The binder covers a mostly helical face of a HEAT repeat domain-containing protein from Verrucomicrobiota. On this surface, methionine, alanine and leucine side chains lie among charged and polar ones, with loop residues also contributing.

Target sequence: MKMIKKMAFGLFLSWFLICTGCGGDKYPTEMTLEDAPETIAEAFKDEKNSNIKSMANRATQLLKAKNYTSAHGVLKQLMSLPDLNSDQRDLIAGGLMVVAENLQSAAEQGNAAAGQYLKMQSFGK

Starting minibinder, 63 residues: SEEFRRKLREARETIARLIKEEGKSAASRFFLKAFKEYLREHPVDDAVEFFIKMYEIFRELTQ

Predicted starting complex, target first:
């Protein structure tokens, strides 16, 4: 019976469309902060390099804990590693984008830690 | 850094045009694409700085 799939597709489309009503203008990414831990874990489930897999797991844990400054740092470290496959690179790019967008929104709302982190990223020489 | 500023200037012009002609959604797709392309060609720290500057531009143009 496929009626539940139709409801899930409707919720997905509603999510895609409903973002227009949010006060913080979230710009499109294929990934949400809610999805990111599982999406990233799936992309690295068969990863054979233990260092890469360990970093991906750490990023997943930090995202679940909503520790977005640390998660952004680990995602940057992952992106710097050689030999990620194309899907892994795209997902990490999406993660960097959605986390940075959240940090920007938090900074605009007065979160000092988010603001300081982003300032460092702008002049991170 | 002249490449960085040139790419920001080009991105600003493109985002402004897309917002005017096609809407915010088209500009947001360009934004994501430009970020991914910059990541392929540059170190991640430079790409993150590029993202932050583009987001500032996008906010300016949509206010």
């Amino acid at each position: 019976m496929k009626m539940i799939k139709k409801m899930a597709f409707g919720l997905f489309l509603s999510w895609f469309l409903i973002c227009t009503g949010c006060g913080g203008d979230k710009y499109p990414t294929e990934m949400t902060l809610e999805d990111a831990p599982e999406t990233i874990a799936e992309a690295f489930k068969d990863e054979k390099n233990s260092n890469i897999k360990s970093m991906a797991n750490r990023a997943t844990q930090l995202l679940k804990a909503k520790n977005y400054t640390s998660a952004h740092g680990v995602l940057k470290q992952l992106m710097s590693l050689p030999d990620l496959n194309s899907d892994q690179r795209d997902l990490i790019a999406g993660g960097l984008m959605v986390v940075a967008e959240n940090l920007q929104s938090a900074a605009e709302q007065g979160n000092a830690a988010a603001g300081q982190y982003l300032k460092m990223q702008s002049f991170g020489k | 850094s002249e490449e960085f500023r040139r790419k920001l200037r080009e991105a600003r012009e493109t985002i402004a045009r897309l917002i005017k002609e096609e809407g915010k959604s088209a500009a947001s797709r360009f934004f994501l694409k430009a970020f991914k392309e910059y990541l392929r060609e540059h170190p991640v720290d430079d790409a993150v700085e590029f993202f932050i500057k583009m987001y500032e531009i996008f906010r300016e143009l949509t206010q």

Every structure here is a computed model of the complex, and every binding outcome is a prediction drawn from such models, not a measurement. Each mutant carries substitutions in the binder and is built on, and compared with, the best design so far, called the incumbent.

Problem. What are p.Ser28Trp and p.Phe35Leu together likely to do to binding?

Solution. They likely diminish it. In the binder's second helix, Ser28 has no steady target contact, while Phe35 rests against target Ala93 and Leu96. The mutant cannot be placed reliably, so its contacts are unknown. Added bulk at 28 or lost nonpolar surface at 35 could each be responsible.

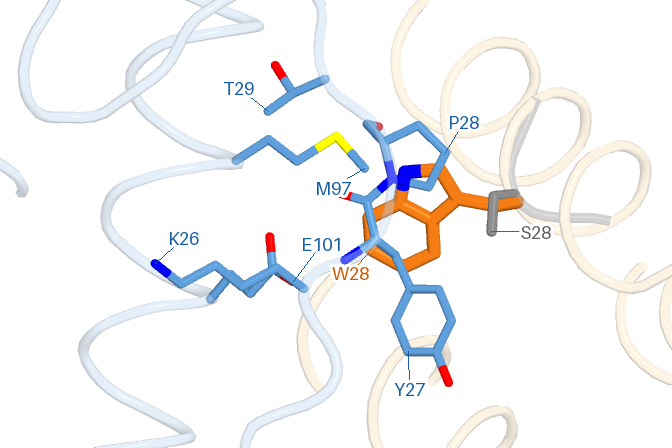
Binder p.Ser28Trp is laid onto the earlier pose, old side chain gray and new orange, with target Lys26, Tyr27, Pro28, Thr29, Met97 and Glu101 in blue. In every panel, a dashed line is a polar contact in that particular model; a bond that most other predictions lack is treated as absent in the text.

Problem. Is the p.Ser28Ile mutant predicted to bind more tightly than the incumbent?

Solution. No, predicted binding is weaker, and the starting design stays. A small polar residue with no steady partner becomes a branched hydrophobic one, and the model finds no dependable pose. The surroundings may suit a polar group better, though no contacts establish this.

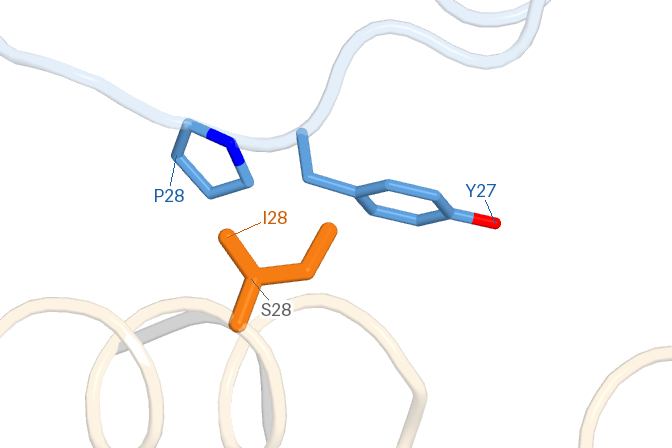
Binder p.Ser28Ile is laid onto the earlier pose beside target Tyr27 and Pro28.

Problem. Do p.Phe35Ala and p.Phe58Trp improve complementarity at the interface?

Solution. No, modelled binding worsens. Alanine removes the ring that covers target Ala93 and Leu96, while tryptophan enlarges a third-helix residue with no steady target contact. Losing the ring is a plausible cause, but the pose is uncertain and the substitutions are not separated.

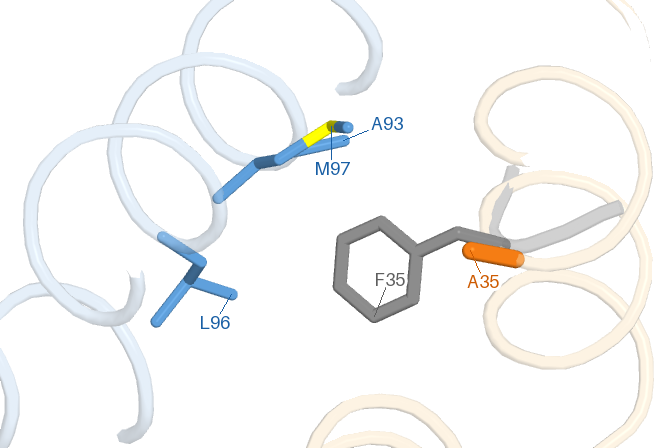
Binder p.Phe35Ala is laid onto the earlier pose near target Ala93, Leu96 and Met97.

Problem. Would p.Tyr55Leu be considered an affinity-maturing change?

Solution. Yes, predicted affinity rises greatly. On the binder's third helix, Tyr55 lies against target Glu101 and Gln104, whereas leucine meets Ala100 and Glu101. Binder Ile52 also gains contact with target Leu118. A smaller aliphatic side chain probably lets the helix settle against these nonpolar residues. This mutant becomes the incumbent.

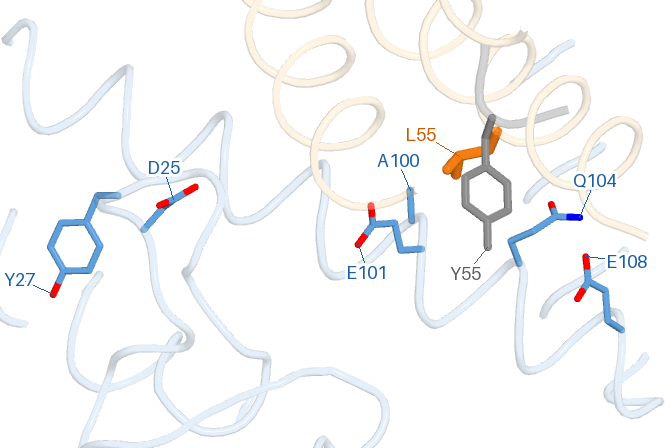
Binder p.Tyr55Leu is shown with target Ala100, Glu101, Gln104 and Glu108.

Problem. What is p.Ile52Leu likely to do to binding?

Solution. It likely diminishes it sharply. In the third helix, Ile52 touches target Leu118, Gln121 and Ser122; leucine loses Ser122. Binder Glu49, Leu55 and Arg59 also lose their packing against target Ser122, Ala100 and Glu108, respectively. Moving the side chain's branch point seems to unsettle this helix in the present design, outweighing new contacts from binder Lys36 and Val48.

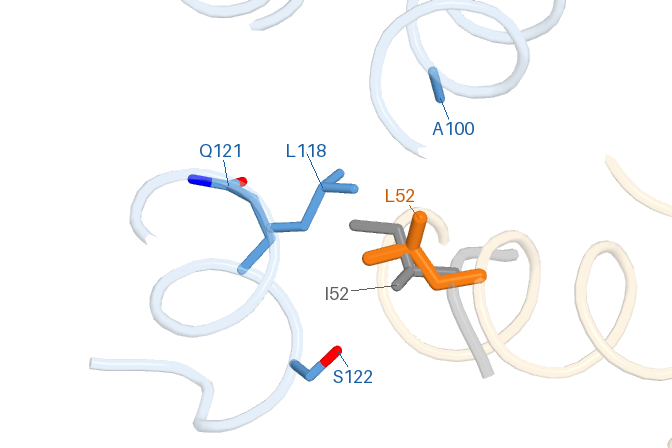
Binder p.Ile52Leu is shown with target Ala100, Leu118, Gln121 and Ser122.

Problem. Is a mutant with p.Glu49Ile and p.Leu55Phe expected to bind more tightly than the incumbent?

Solution. No, computed binding is much weaker. Binder Glu49, on the third helix, touches target Ser122 and hydrogen bonds to the backbone of Gly124. An isoleucine side chain cannot make that bond, and phenylalanine returns a ring to position 55. With no reliable pose, the blame cannot be divided.

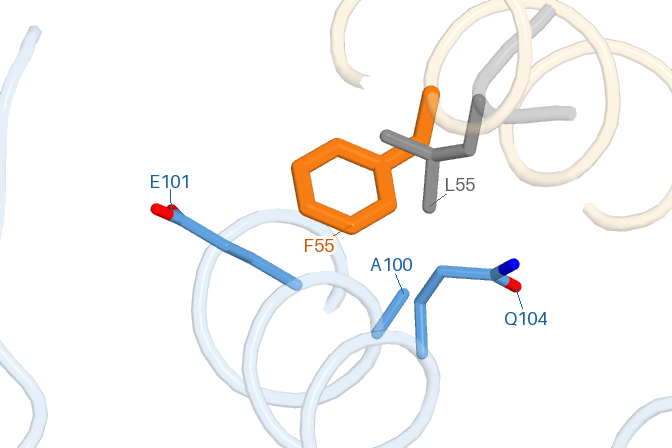
Binder p.Leu55Phe is shown with target Ala100, Glu101 and Gln104.

Problem. Do p.Val44Thr and p.Leu55Trp improve the fit to the target?

Solution. No, predicted binding worsens greatly, and the mutant's placement is uncertain. Threonine adds a hydroxyl where third-helix Val44 nestles against target Lys76 and Met79. Tryptophan puts a large ring system where leucine fits beside target Ala100. Poor tolerance of aromatics at 55 would agree with the tyrosine and phenylalanine results, although threonine may contribute too.

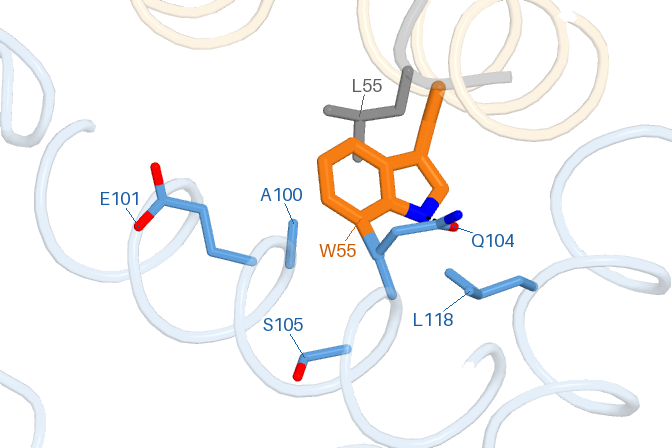
Binder p.Leu55Trp is shown with target Ala100, Glu101, Gln104, Ser105 and Leu118.

Problem. Would p.Leu32Phe with p.Asp45Tyr mature affinity?

Solution. No, the pair severely erodes predicted affinity. Second-helix Leu32 sits against target Thr29 and Met97, and third-helix Asp45 forms a salt bridge with target Lys76. Tyrosine gives up the negative charge, and phenylalanine may crowd the leucine's site. No trustworthy pose emerges to distinguish these explanations.

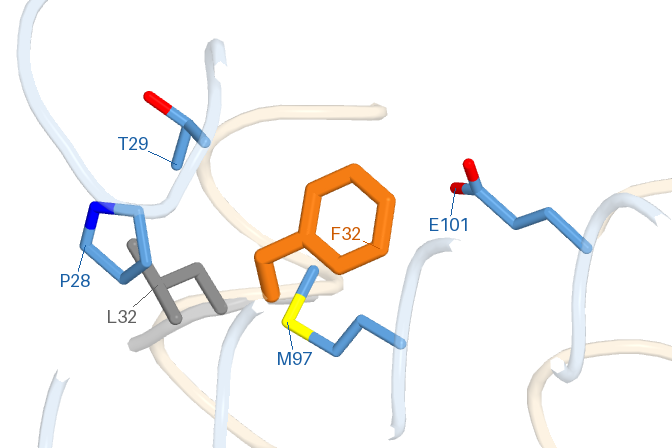
Binder p.Leu32Phe is laid onto the earlier pose near target Pro28, Thr29, Met97 and Glu101.

Problem. What effect is p.Phe31Met likely to have on binding?

Solution. It likely enhances it greatly. Second-helix Phe31 only grazes target Met97, and methionine has no steady target contact, so the benefit appears indirect. The binder shifts: its Lys36 now meets target Asp90 and Ala93, and its Leu55 reaches target Gln104, while its Phe35 leaves Met97. Replacing a rigid ring with a flexible chain may allow better seating. Met31 joins Leu55 in the incumbent.

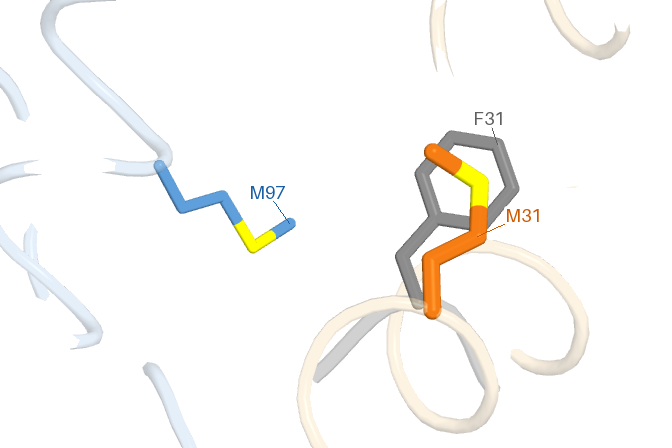
Binder p.Phe31Met is shown with target Met97.

Problem. Should the p.Glu41Lys mutant bind more tightly than the incumbent?

Solution. No, predicted binding is essentially unchanged. Neither side chain at this second-helix position steadily touches the target, which probably explains why reversing the charge matters so little. Glu41 stays.

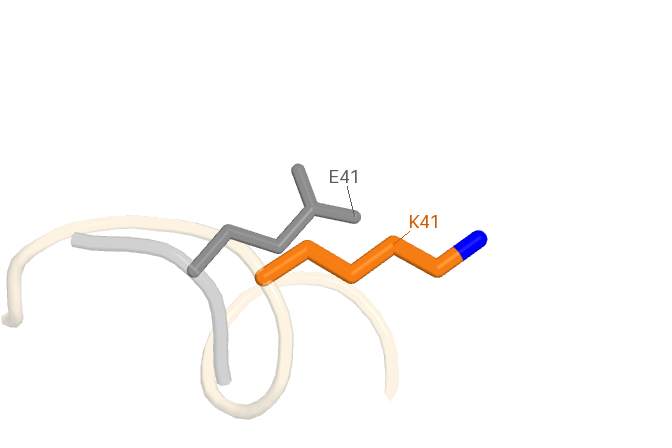
Binder p.Glu41Lys is shown with no target residue close enough to draw.

Problem. Does p.Phe35Leu alone improve complementarity?

Solution. No, modelled binding is far worse. Phenylalanine spans target Ala93 and Leu96, but leucine reaches only Ala93. Hydrophobicity alone seems insufficient here: the ring's reach appears to matter, consistent with both earlier mutants that remove it.

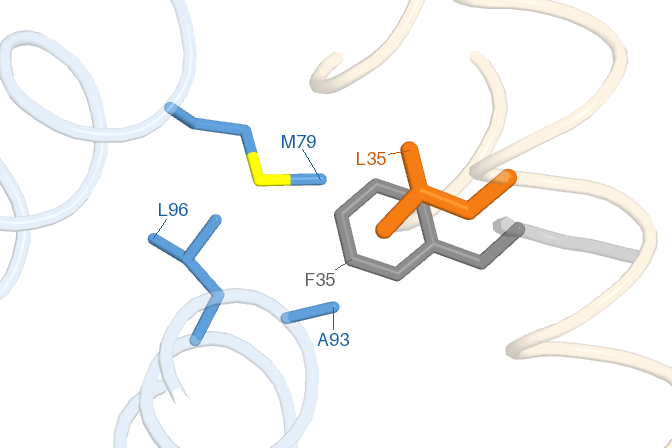
Binder p.Phe35Leu is shown with target Met79, Ala93 and Leu96.

Problem. Would p.Ser28Arg with p.Glu49Arg count as affinity maturation?

Solution. Yes, predicted affinity improves. Binder Ser28 only brushes target Met97, whereas Arg28 lies against it and forms a salt bridge with target Glu101. Arginine offers both a hydrocarbon stem and a charged tip, unlike the isoleucine and tryptophan tried here. Binder Arg49 keeps contact with target Ser122 and extends to Phe123 and Gly124. The pose shifts, and binder Ile52 leaves Ser122. The gain belongs to the pair, and both enter the incumbent.

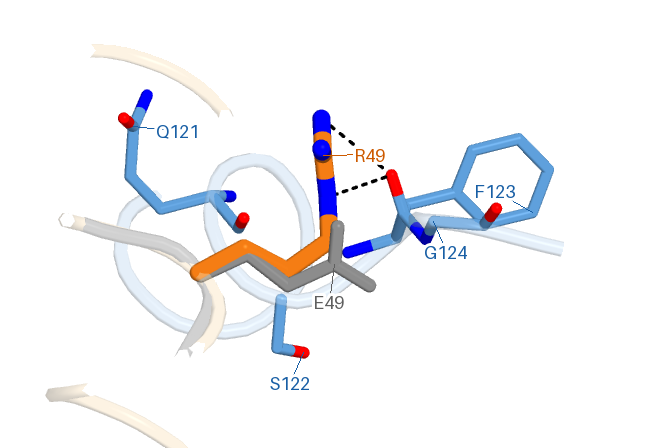
Binder p.Glu49Arg is shown with target Gln121, Ser122, Phe123 and Gly124, the old binder laid onto the new pose.

Problem. What are p.Val48Trp and p.Arg49Thr likely to do to binding?

Solution. They likely diminish it greatly. Third-helix Val48 fits against target His72 and Lys76. Tryptophan keeps His72 but trades Lys76 for target Leu96, Ala100 and Gln121. Binder Thr49 touches target Ser122 and hydrogen bonds to its backbone, but no longer reaches Phe123 or Gly124. The binder moves, its Arg59 gaining packing against target Glu108 and its Ile52 losing Gln121. Bulk at 48 may displace the helix, though this mutant does not isolate that effect.

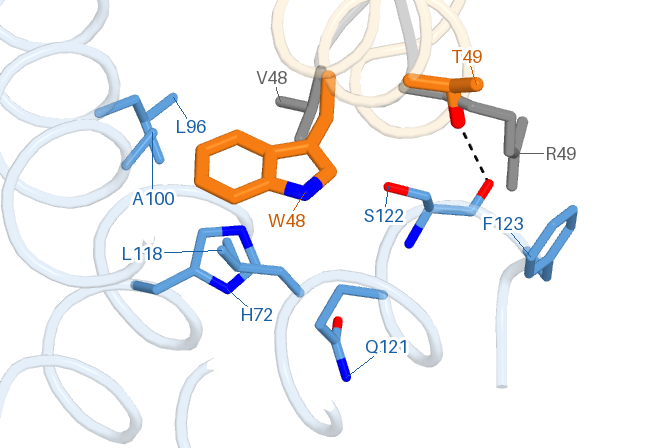
Binder p.Val48Trp and p.Arg49Thr are shown with target His72, Leu96, Ala100, Gln121, Ser122 and Phe123.

Problem. Is the p.Ile52Val mutant predicted to bind more tightly than the incumbent?

Solution. No, computed binding is about the same. The shorter valine exchanges target Leu118 and Gln121 for Ser122. Binder Val48 picks up target Gln121 and binder Lys53 meets Ser122, while binder Lys36 loses its salt bridge to target Asp90. Gains and losses seem to balance, and Ile52 stays.

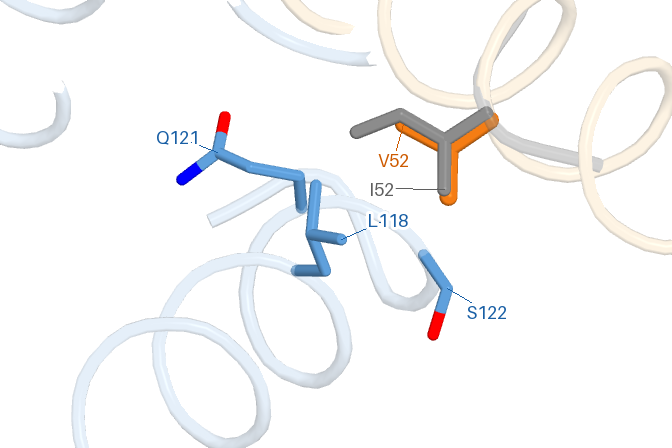
Binder p.Ile52Val is shown with target Leu118, Gln121 and Ser122.

Problem. Does p.Ile52Leu improve complementarity in the present incumbent?

Solution. No, predicted binding is essentially unchanged, so isoleucine remains. The pose shifts, but leucine preserves the contacts with target Leu118 and Gln121. The same substitution is very costly in the design lacking Arg28, Met31 and Arg49. Here binder Ile52 has no contact with target Ser122 to lose, which suggests that tolerance depends on how the whole binder sits.

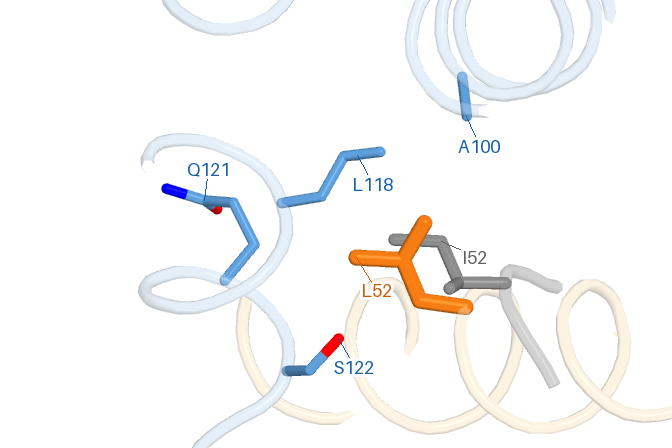
Binder p.Ile52Leu is shown among target Ala100, Leu118, Gln121 and Ser122.

Problem. Would p.Arg49Gly be an affinity-maturing change?

Solution. No, expected affinity stays flat. Arginine lies along target Ser122, Phe123 and Gly124, whereas glycine only skims Gln121, Ser122 and Lys125. Other residues may compensate: binder Phe4 touches target Lys125, binder Asp46 forms a salt bridge with it, and binder Ile52 regains Ser122. Arg49 is kept but appears dispensable, hinting that Arg28 matters more in their joint gain.

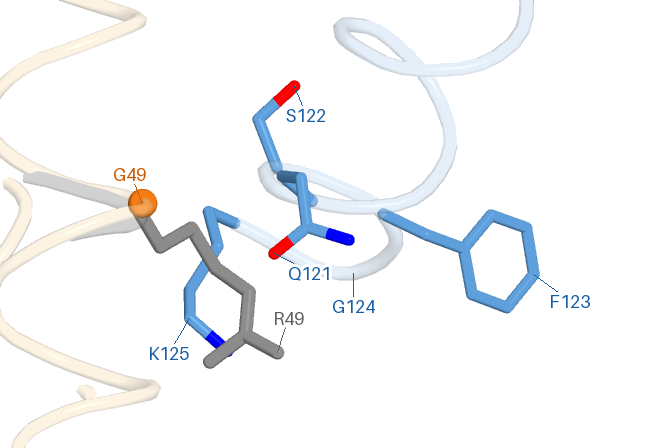
Binder p.Arg49Gly is shown with target Gln121, Ser122, Phe123, Gly124 and Lys125.

Problem. What is p.Val48Tyr likely to do to binding?

Solution. It likely diminishes it severely. Tyrosine keeps valine's contact with target His72, adds a hydrogen bond to it and reaches Leu96 and Gln121, but leaves Lys76. The pose shifts. Although binder Met31 now touches target Met97, binder Phe51 loses target Ala100, and binder Ile52 loses target Leu118 and Gln121. As with tryptophan, a large residue at 48 seems to gain contacts at its neighbours' expense. The incumbent stands.

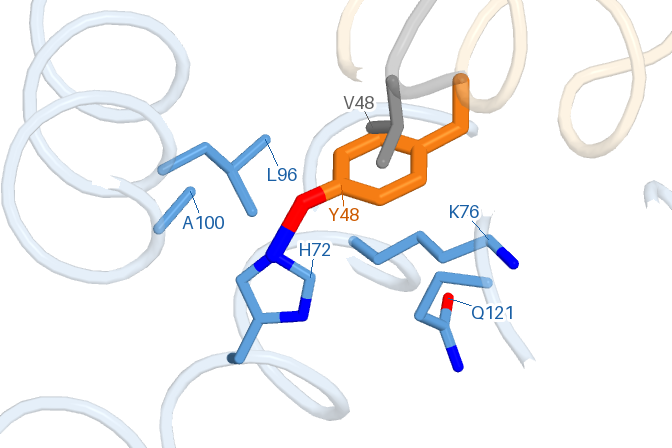
Binder p.Val48Tyr is shown with target His72, Lys76, Leu96, Ala100 and Gln121.

The best design overall carries p.Ser28Arg, p.Phe31Met, p.Glu49Arg and p.Tyr55Leu. It is predicted to bind far better than the start, and its interface is modelled with confidence.

Final sequence: SEEFRRKLREARETIARLIKEEGKSAARRFMLKAFKEYLREHPVDDAVRFFIKMLEIFRELTQ

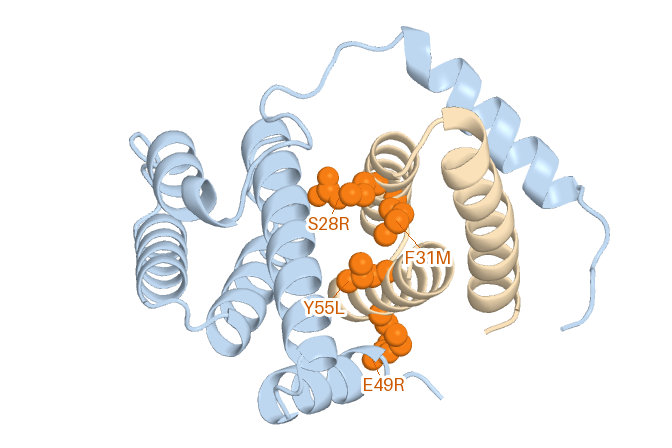
The whole final complex shows the target in pale blue and the binder in pale orange, with side chains that differ from the start as orange spheres.

Against this target, the predictions favor a nonpolar centre with carefully sized side chains. They prefer phenylalanine at binder position 35 to span target Ala93 and Leu96, a compact valine at 48 against target His72 and Lys76, and leucine at 55 beside target Ala100. Binder Leu32 and Phe51 cover target Met97, and binder Leu39 and Val44 cover target Met79, though none is varied alone. Isoleucine is the safest choice at binder 52, and methionine is preferred to phenylalanine at 31, apparently for the seating it allows.

Around that centre, the favored design pairs binder Arg28, Lys36, Asp45 and Arg59 with the opposite charges of target Glu101, Asp90, Lys76 and Glu108, respectively. The binder tolerates lysine at 41 and glycine at 49. The predictions argue against shrinking Phe35, placing aromatic rings at 48 or 55, or using a purely hydrophobic residue at 28.